# Design review: a minibinder against UPF0335 protein EYN55_05345

The target was UPF0335 protein EYN55_05345 from Alphaproteobacteria, possibly a single domain of it. The site lay in its largely helical C-terminal half, where leucines and other nonpolar residues alternate with charged and polar ones.

Target sequence: MVEVGGIARERLKSLIERIENLEEEKSALTADIREIYSEAKGIGLDIKTLRQIVRLRKLDSSDRQQQEELLDLYKNALGM

The binder was a 76-residue, two-helix minibinder that initially had no reliably modelled position on the target.

Starting sequence: GEAEEAADWLRETLEKQIQVYNRWRKRAIRRVKREFGGEQAAAAARAVNRHFDRLIARARRVVRKFLKQLERIEAQ

The predicted pose of the binder on its target:
Amino acid sequence: MVEVGGIARERLKSLIERIENLEEEKSALTADIREIYSEAKGIGLDIKTLRQIVRLRKLDSSDRQQQEELLDLYKNALGM
Amino acid sequence: GEAEEAADWLRETLEKQIQVYNRWRKRAIRRVKREFGGEQAAAAARAVNRHFDRLIARARRVVRKFLKQLERIEAQ
Repeated sequence: MVEVGGIARERLKSLIERIENLEEEKSALTADIREIYSEAKGIGLDIKTLRQIVRLRKLDSSDRQQQEELLDLYKNALGM
Repeated sequence: GEAEEAADWLRETLEKQIQVYNRWRKRAIRRVKREFGGEQAAAAARAVNRHFDRLIARARRVVRKFLKQLERIEAQ
């Protein structure tokens, strides 16, 4: 067990601060994305459909997620 | 113009996504034939094909709706 008291406190504080900084950056990016959708709405685009296009352009659903969905399909088709 | 170029880009996007779905379909069909025999393989293959047919139909509907929006905007 590495020094439980003083090192643990400083290490924990450092981890927390680094997470908080990244959460702040994530929040700023989320706001930027929201503004882009607002701009699209301003030119007459439907936000729901635009989100669907963005999702469609993503090529990856994970191989694991796809295999799990196909397993359920196999089970239903085979009565299992 | 600009709306027609965006429409062409979306049609290319749809074609590429359909190619992805068809590659996944082929891989799933090969796995089904390897893992199951006879009637079970046939039933599973039909389910795989229905699954990807639904995904492709959904992608076509999404792109069609967006193309209608582009037409509306261009008409302004």

All structures were computer models, and every effect on binding was predicted from them rather than measured. Each variant carried edits to the binder and was compared with the working design, the best one up to that point.

## 1. Leu10→Gly, Val32→Ala, Phe52→Tyr

Leu10→Gly and Val32→Ala in helix 1, with Phe52→Tyr in helix 2, were predicted to be neutral. Neither design could be placed reliably on the target, so contacts offered no explanation. The starting design was retained.

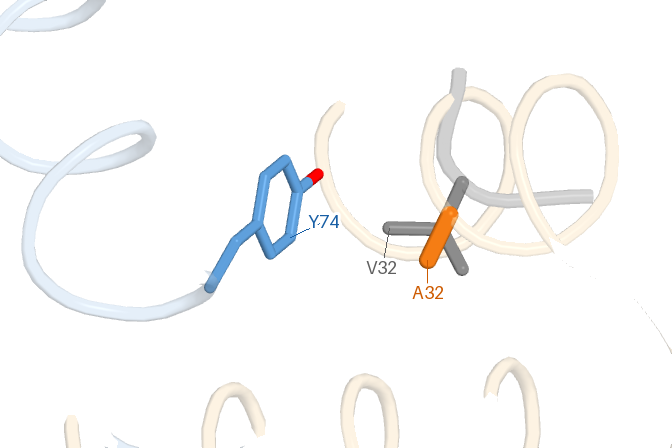
Val32→Ala near target Tyr74, with the old side chain gray, the new one orange and the target blue. Throughout, dashed lines are the polar contacts of just the one model drawn; the text goes by what most predictions agree on, which may be fewer bonds.

## 2. Gly1→Ser, Ala43→Arg

Gly1→Ser at the N-terminus and Ala43→Arg in helix 2 left predicted binding about the same. Ser1 found no lasting partner, while Arg43 rested against target Leu78, presumably through its aliphatic stem. Neither edit was kept.

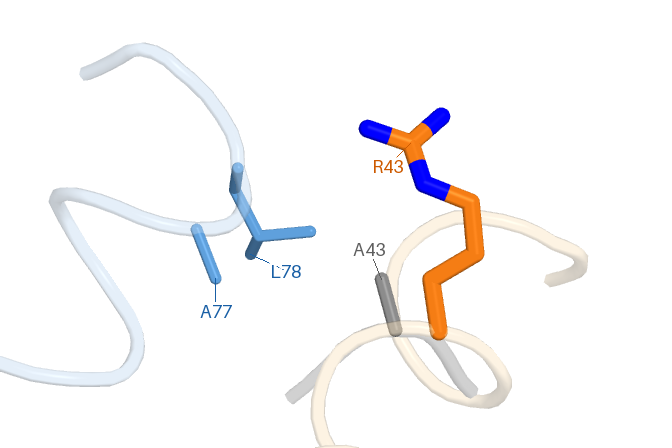
Ala43→Arg beside target Ala77 and Leu78.

## 3. Trp9→Glu, Arg27→Asp, Ala43→Val, Gln69→Tyr

The variant with Trp9→Glu and Arg27→Asp in helix 1 and Ala43→Val and Gln69→Tyr in helix 2 came out behind in the prediction. Its placement was as uncertain as before, so the loss could not be traced to any contact. It was dropped.

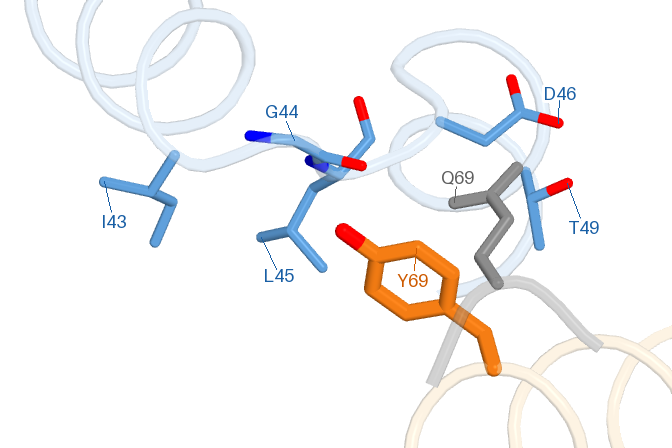
Gln69→Tyr near target Gly44, Leu45, Asp46 and Thr49.

## 4. Ala44→Val, Phe66→Met

Ala44→Val and Phe66→Met, toward opposite ends of helix 2, were predicted to strengthen binding. The binder now had a defined position, with Val44 against target Tyr74 and Leu78, and Met66 against target Thr49, Leu50 and Ile53. Nonpolar contacts at separate patches plausibly anchored the helix, although neither edit was tested alone. This became the working design.

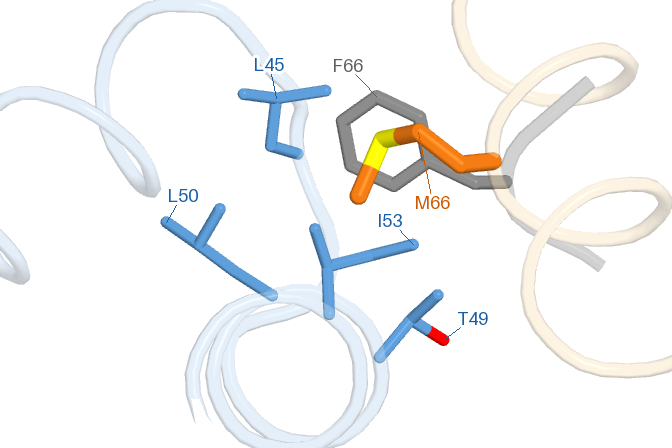
Phe66→Met among target Leu45, Thr49, Leu50 and Ile53.

## 5. Lys16→Tyr, Lys33→Arg

With Lys16→Tyr and Lys33→Arg in helix 1, predicted binding was essentially unchanged. Neither position engaged the target consistently before or after, which probably explained the indifference. The edits were set aside.

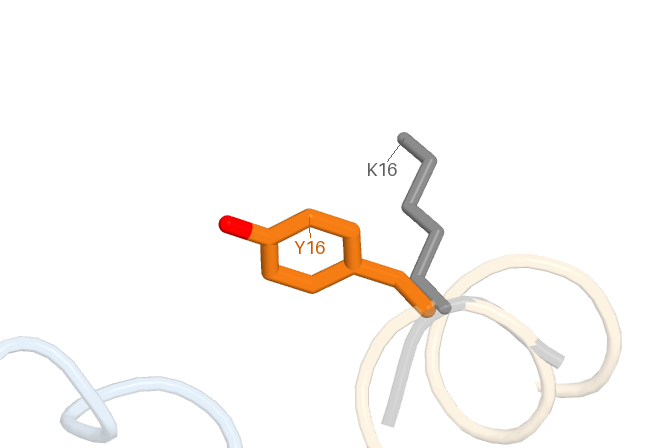
Lys16→Tyr, with no target residue near enough to draw.

## 6. Gly1→Ser, Val20→Thr, Val48→Ala, Val62→Ile

Gly1→Ser, Val20→Thr in helix 1, and Val48→Ala and Val62→Ile in helix 2 gave a predicted gain and were all carried forward. Ala48 lay against target Leu71, whereas valine had only grazed Leu73 and Tyr74. Ile62 kept valine's contacts with target Gln52 and Ile53, Thr20 lost a marginal contact with target Asp60, and Ser1 remained free. The smaller residue at 48 may have let the helix settle, but no single cause was established.

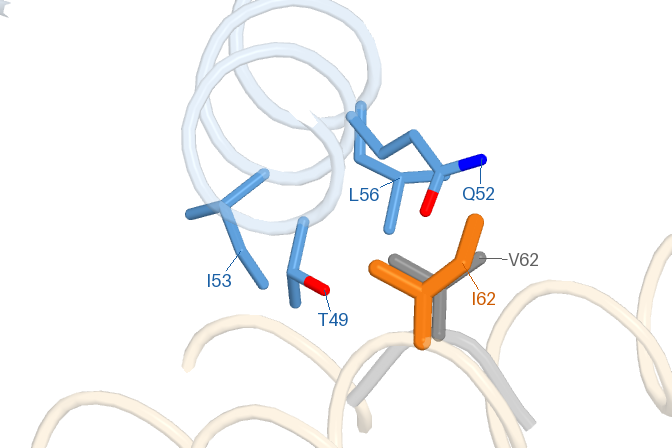
Val62→Ile facing target Thr49, Gln52, Ile53 and Leu56.

## 7. Gln17→Ile, Arg31→His, Arg72→Leu

Gln17→Ile and Arg31→His in helix 1, with Arg72→Leu in helix 2, were predicted to be neutral and were not adopted. Ile17 met target Leu56 as glutamine had. Replacing Arg31 removed both a salt bridge to target Asp72 and a likely repulsion from target Lys75, effects that may have cancelled. Leu72 gave up a hydrogen bond to the backbone of target Gly44, suggesting that bond was dispensable here.

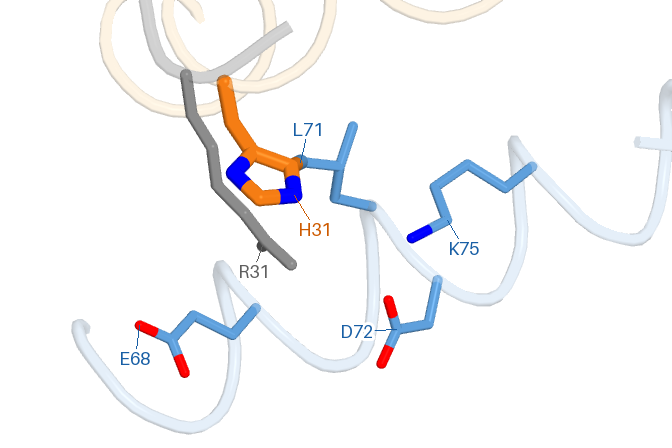
Arg31→His near target Glu68, Leu71, Asp72 and Lys75.

## 8. Lys16→Tyr, Gln17→Ala, Gln40→Arg

Predicted binding was stronger with Lys16→Tyr and Gln17→Ala in helix 1 and Gln40→Arg in helix 2. Positions 16 and 40 both joined the interface: Tyr16 lay along target Arg57 and hydrogen-bonded to the Leu59 backbone, while Arg40 reached target Met80. Ala17 only brushed target Leu56 and Leu59, but binder Thr13 and Thr20 now packed against them.

Because Tyr16 had found no partner in variant 5, shortening its neighbour may have helped helix 1 approach. All three edits entered the working design.

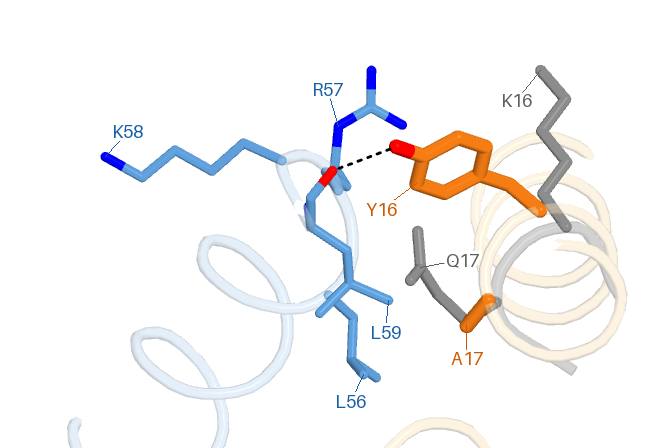
Lys16→Tyr and Gln17→Ala beside target Leu56, Arg57, Lys58 and Leu59.

## 9. Trp24→Glu, Leu55→Thr, Ile62→Tyr

Trp24→Glu in helix 1, with Leu55→Thr and Ile62→Tyr in helix 2, produced a predicted loss. Tryptophan had covered target Leu59, Asp63, Arg64 and Gln67, whereas glutamate met only Asp63, another acid. Thr55 lost target Gln67, and Tyr62 exchanged target Ile53 and Leu56 for Thr49 as the binder shifted. Reduced nonpolar packing was a likely cause, and the variant was discarded.

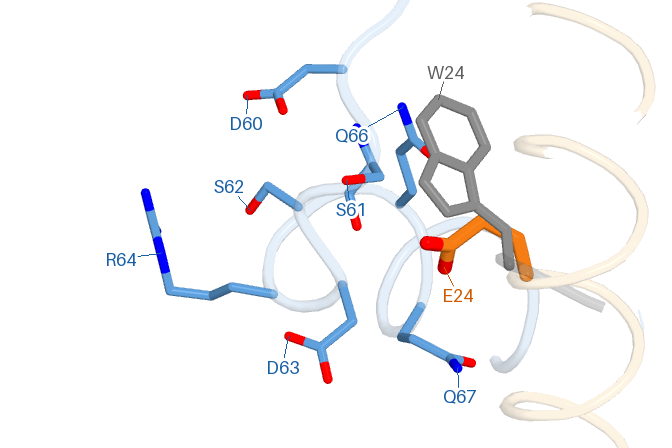
Trp24→Glu near target Asp63, Arg64 and Gln67.

## 10. Trp9→Ile, Trp24→Arg, Arg58→Glu, Met66→Leu

Together, Trp9→Ile, Trp24→Arg, Arg58→Glu and Met66→Leu were predicted to be deleterious, and none was kept. In helix 1, Ile9 scarcely reached target Arg57, on which tryptophan had rested, and Arg24 traded broad packing for contact with target Gln66 and hydrogen bonds to Ser62 and the Leu59 backbone. In helix 2, Glu58 stayed peripheral and Leu66 lost target Leu50. The binder moved, and its new polar contacts apparently did not repay the lost packing.

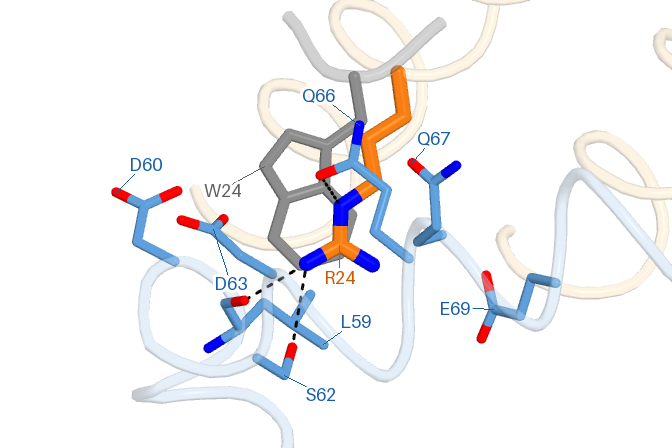
Trp24→Arg near target Leu59, Ser62, Asp63 and Gln66.

## 11. Thr20→Ile, Ala45→Glu, Ile62→Val

Thr20→Ile, Ala45→Glu and Ile62→Val came out level in the prediction, so the working design stood. Ile20 still touched target Leu59, and position 45 in helix 2 stayed off the interface. Val62 preserved the contacts with target Gln52, Ile53 and Leu56, suggesting that either β-branched aliphatic residue fitted there.

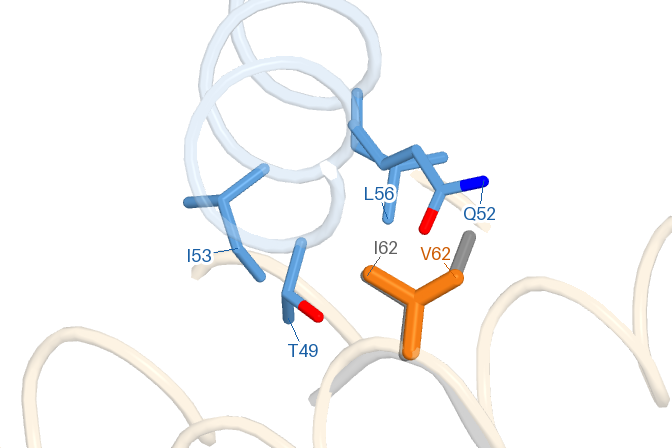
Ile62→Val facing target Thr49, Gln52, Ile53 and Leu56.

## 12. Trp9→Tyr, Ile62→Val

Pairing Trp9→Tyr with Ile62→Val made no appreciable difference to predicted binding. Tyr9 kept the packing against target Arg57 and added a hydrogen bond to it, while Val62 again matched isoleucine's contacts. Either aromatic ring seemed able to lie against the arginine. The pair was not adopted.

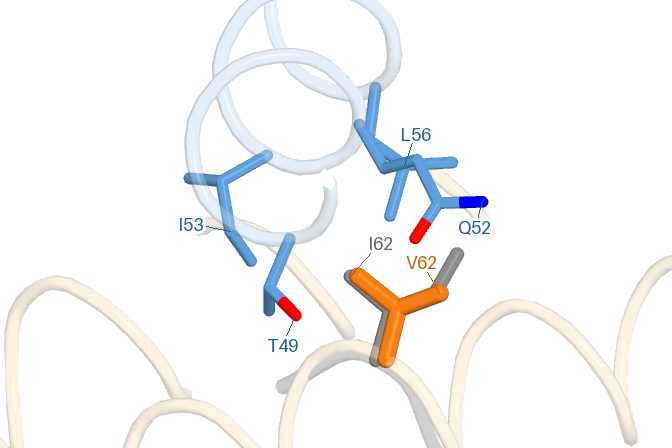
Ile62→Val beside target Gln52, Ile53 and Leu56.

## 13. Tyr16→Lys, Ala17→Val, Ile62→Val

Tyr16→Lys, Ala17→Val and Ile62→Val were predicted to be neutral overall and were left out. Lys16 lost tyrosine's contacts with target Arg57 and Leu59, but Val17 packed more fully than alanine against target Leu56 and Leu59. Position 62 kept its partners. Better packing at 17 may have offset the loss at 16, or the tyrosine may have mattered less than its contacts implied.

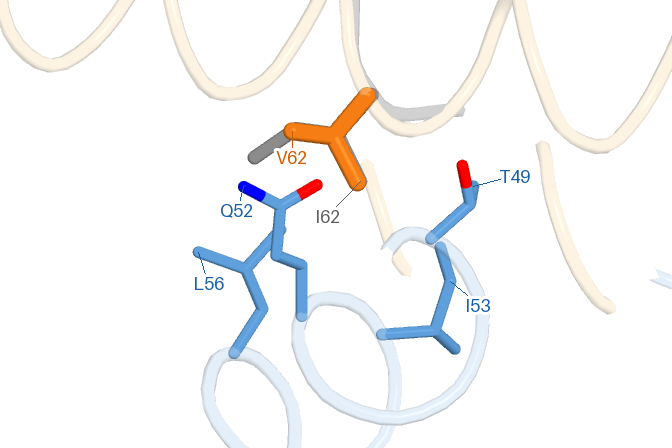
Ile62→Val with target Thr49, Gln52, Ile53 and Leu56.

## 14. Ala43→Ile

Ala43→Ile, a lone edit early in helix 2, was predicted to be beneficial and was carried forward. Alanine had made no lasting contact, whereas isoleucine reached target Ala77 and Leu78, a nonpolar surface suited to a larger aliphatic side chain.

The binder also shifted: its Tyr16 gained hydrogen bonds to target Asp60, its Trp24 left target Arg64 and Gln67, and its Arg27 moved away from the like-charged Arg64. The predicted gain belonged to this edit, but may have arisen partly from that rearrangement.

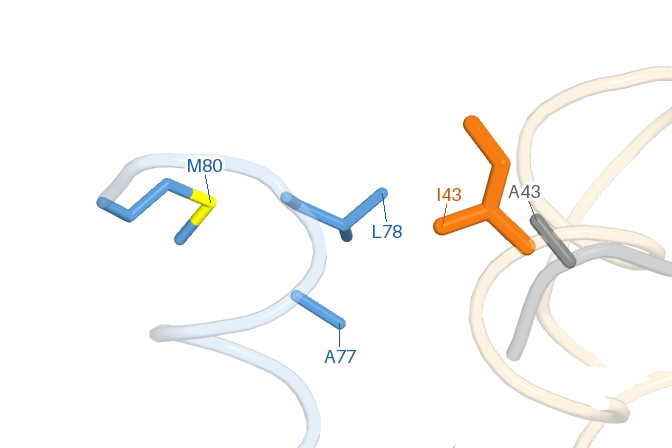
Ala43→Ile beside target Ala77, Leu78 and Met80.

## 15. Val32→Leu, Arg40→Phe, Ile62→Trp, Arg72→Leu

Predicted binding was weaker with Val32→Leu, Arg40→Phe, Ile62→Trp and Arg72→Leu, and the variant was dropped. Leu32 added target Leu73 to its contact with Tyr74, but Phe40 lost target Leu78 and Leu72 lost the hydrogen bond to target Gly44. Trp62 left target Ile53 and Leu56 for Lys48 and Thr49. This resembled Tyr62 in variant 9, suggesting that aromatic rings were too bulky there.

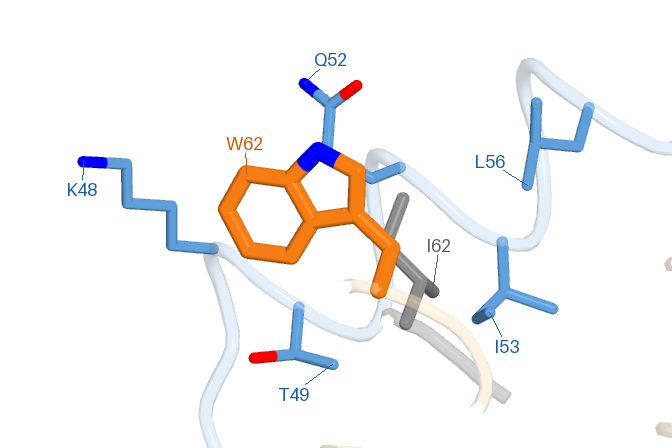
Ile62→Trp among target Lys48, Thr49, Gln52, Ile53 and Leu56.

## 16. Thr13→Ser, Tyr21→Phe, Ile43→Phe, His51→Glu

Thr13→Ser and Tyr21→Phe in helix 1, with Ile43→Phe and His51→Glu in helix 2, caused a large predicted loss and were rejected. Ser13 kept its hydrogen bond to target Arg57 but, lacking threonine's methyl group, no longer packed against Leu56 or Arg57. Phe43 lost target Ala77, while Phe21 and Glu51 retained target Leu59 and Leu73, respectively. Binder Tyr16 also lost contacts with target Arg57, Leu59 and Asp60, so the damage may have been spread across the interface.

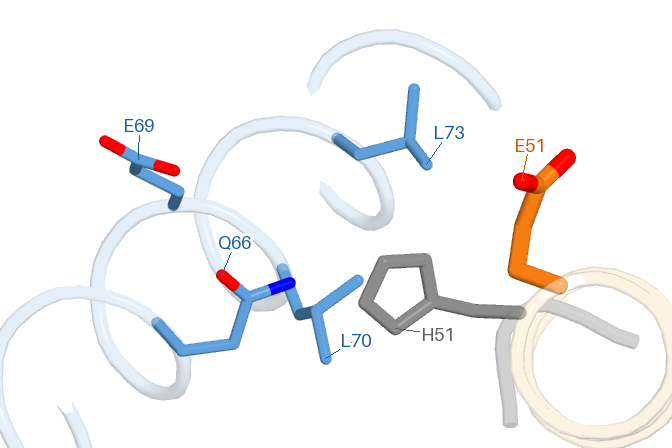
His51→Glu near target Gln66, Glu69, Leu70 and Leu73.

## 17. Ala17→Leu, Tyr21→Ile

Ala17→Leu and Tyr21→Ile, a turn apart in helix 1, were predicted to weaken binding greatly. Leu17 packed against target Leu56, but Ile21 lost target Leu59, and binder Tyr16 again lost contacts with target Arg57, Leu59 and Asp60. Extra bulk at 17, removal of the ring at 21, or both may have unseated this stretch. Neither edit was kept.

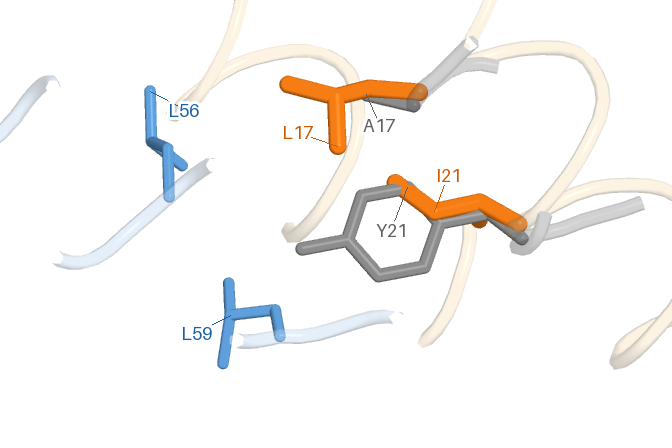
Ala17→Leu and Tyr21→Ile beside target Leu56 and Leu59.

## The final design and what the target favored

Variant 14 was the best overall, with a confidently modelled interface and far stronger predicted binding than the start. It carried Gly1→Ser, Lys16→Tyr, Gln17→Ala, Val20→Thr, Gln40→Arg, Ala43→Ile, Ala44→Val, Val48→Ala, Val62→Ile and Phe66→Met.

Final sequence: SEAEEAADWLRETLEYAIQTYNRWRKRAIRRVKREFGGERAAIVARAANRHFDRLIARARRIVRKMLKQLERIEAQ

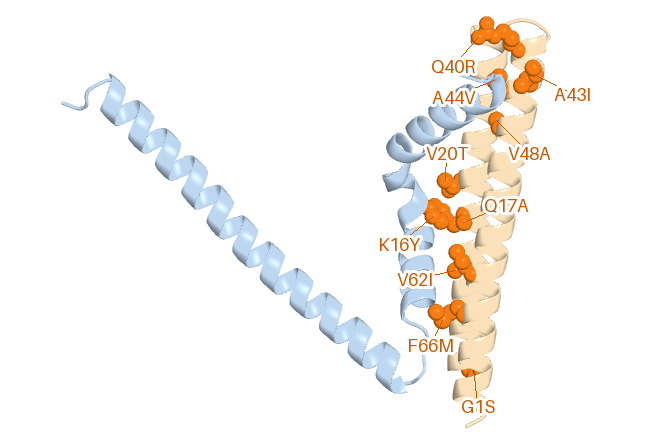
The final complex, with the target pale blue, the binder pale orange and side chains that differ from the start as orange spheres.

The predictions favored nonpolar anchors toward both ends of helix 2. Binder Ile43 and Val44 covered the target patch of Tyr74, Ala77 and Leu78, while Met66 and isoleucine or valine at 62 covered the patch around target Ile53. Only Ile43 was tested in isolation.

On helix 1, they favored close packing over target Leu56, Arg57 and Leu59, with an aromatic residue at 9, threonine at 13 and tyrosine at 21. Tyr16 with Ala17 fared about as well as Lys16 with Val17. Binder Trp24 extended this surface, and in the final model binder Arg23 and Arg27 formed salt bridges with target Asp60 and Asp63.

The predictions argued against aromatic residues at 62, charged replacements for Trp24 and, most strongly, combinations that altered Tyr21 together with position 13 or 17. These cautions came from grouped edits, so the cost of each individual substitution remained uncertain.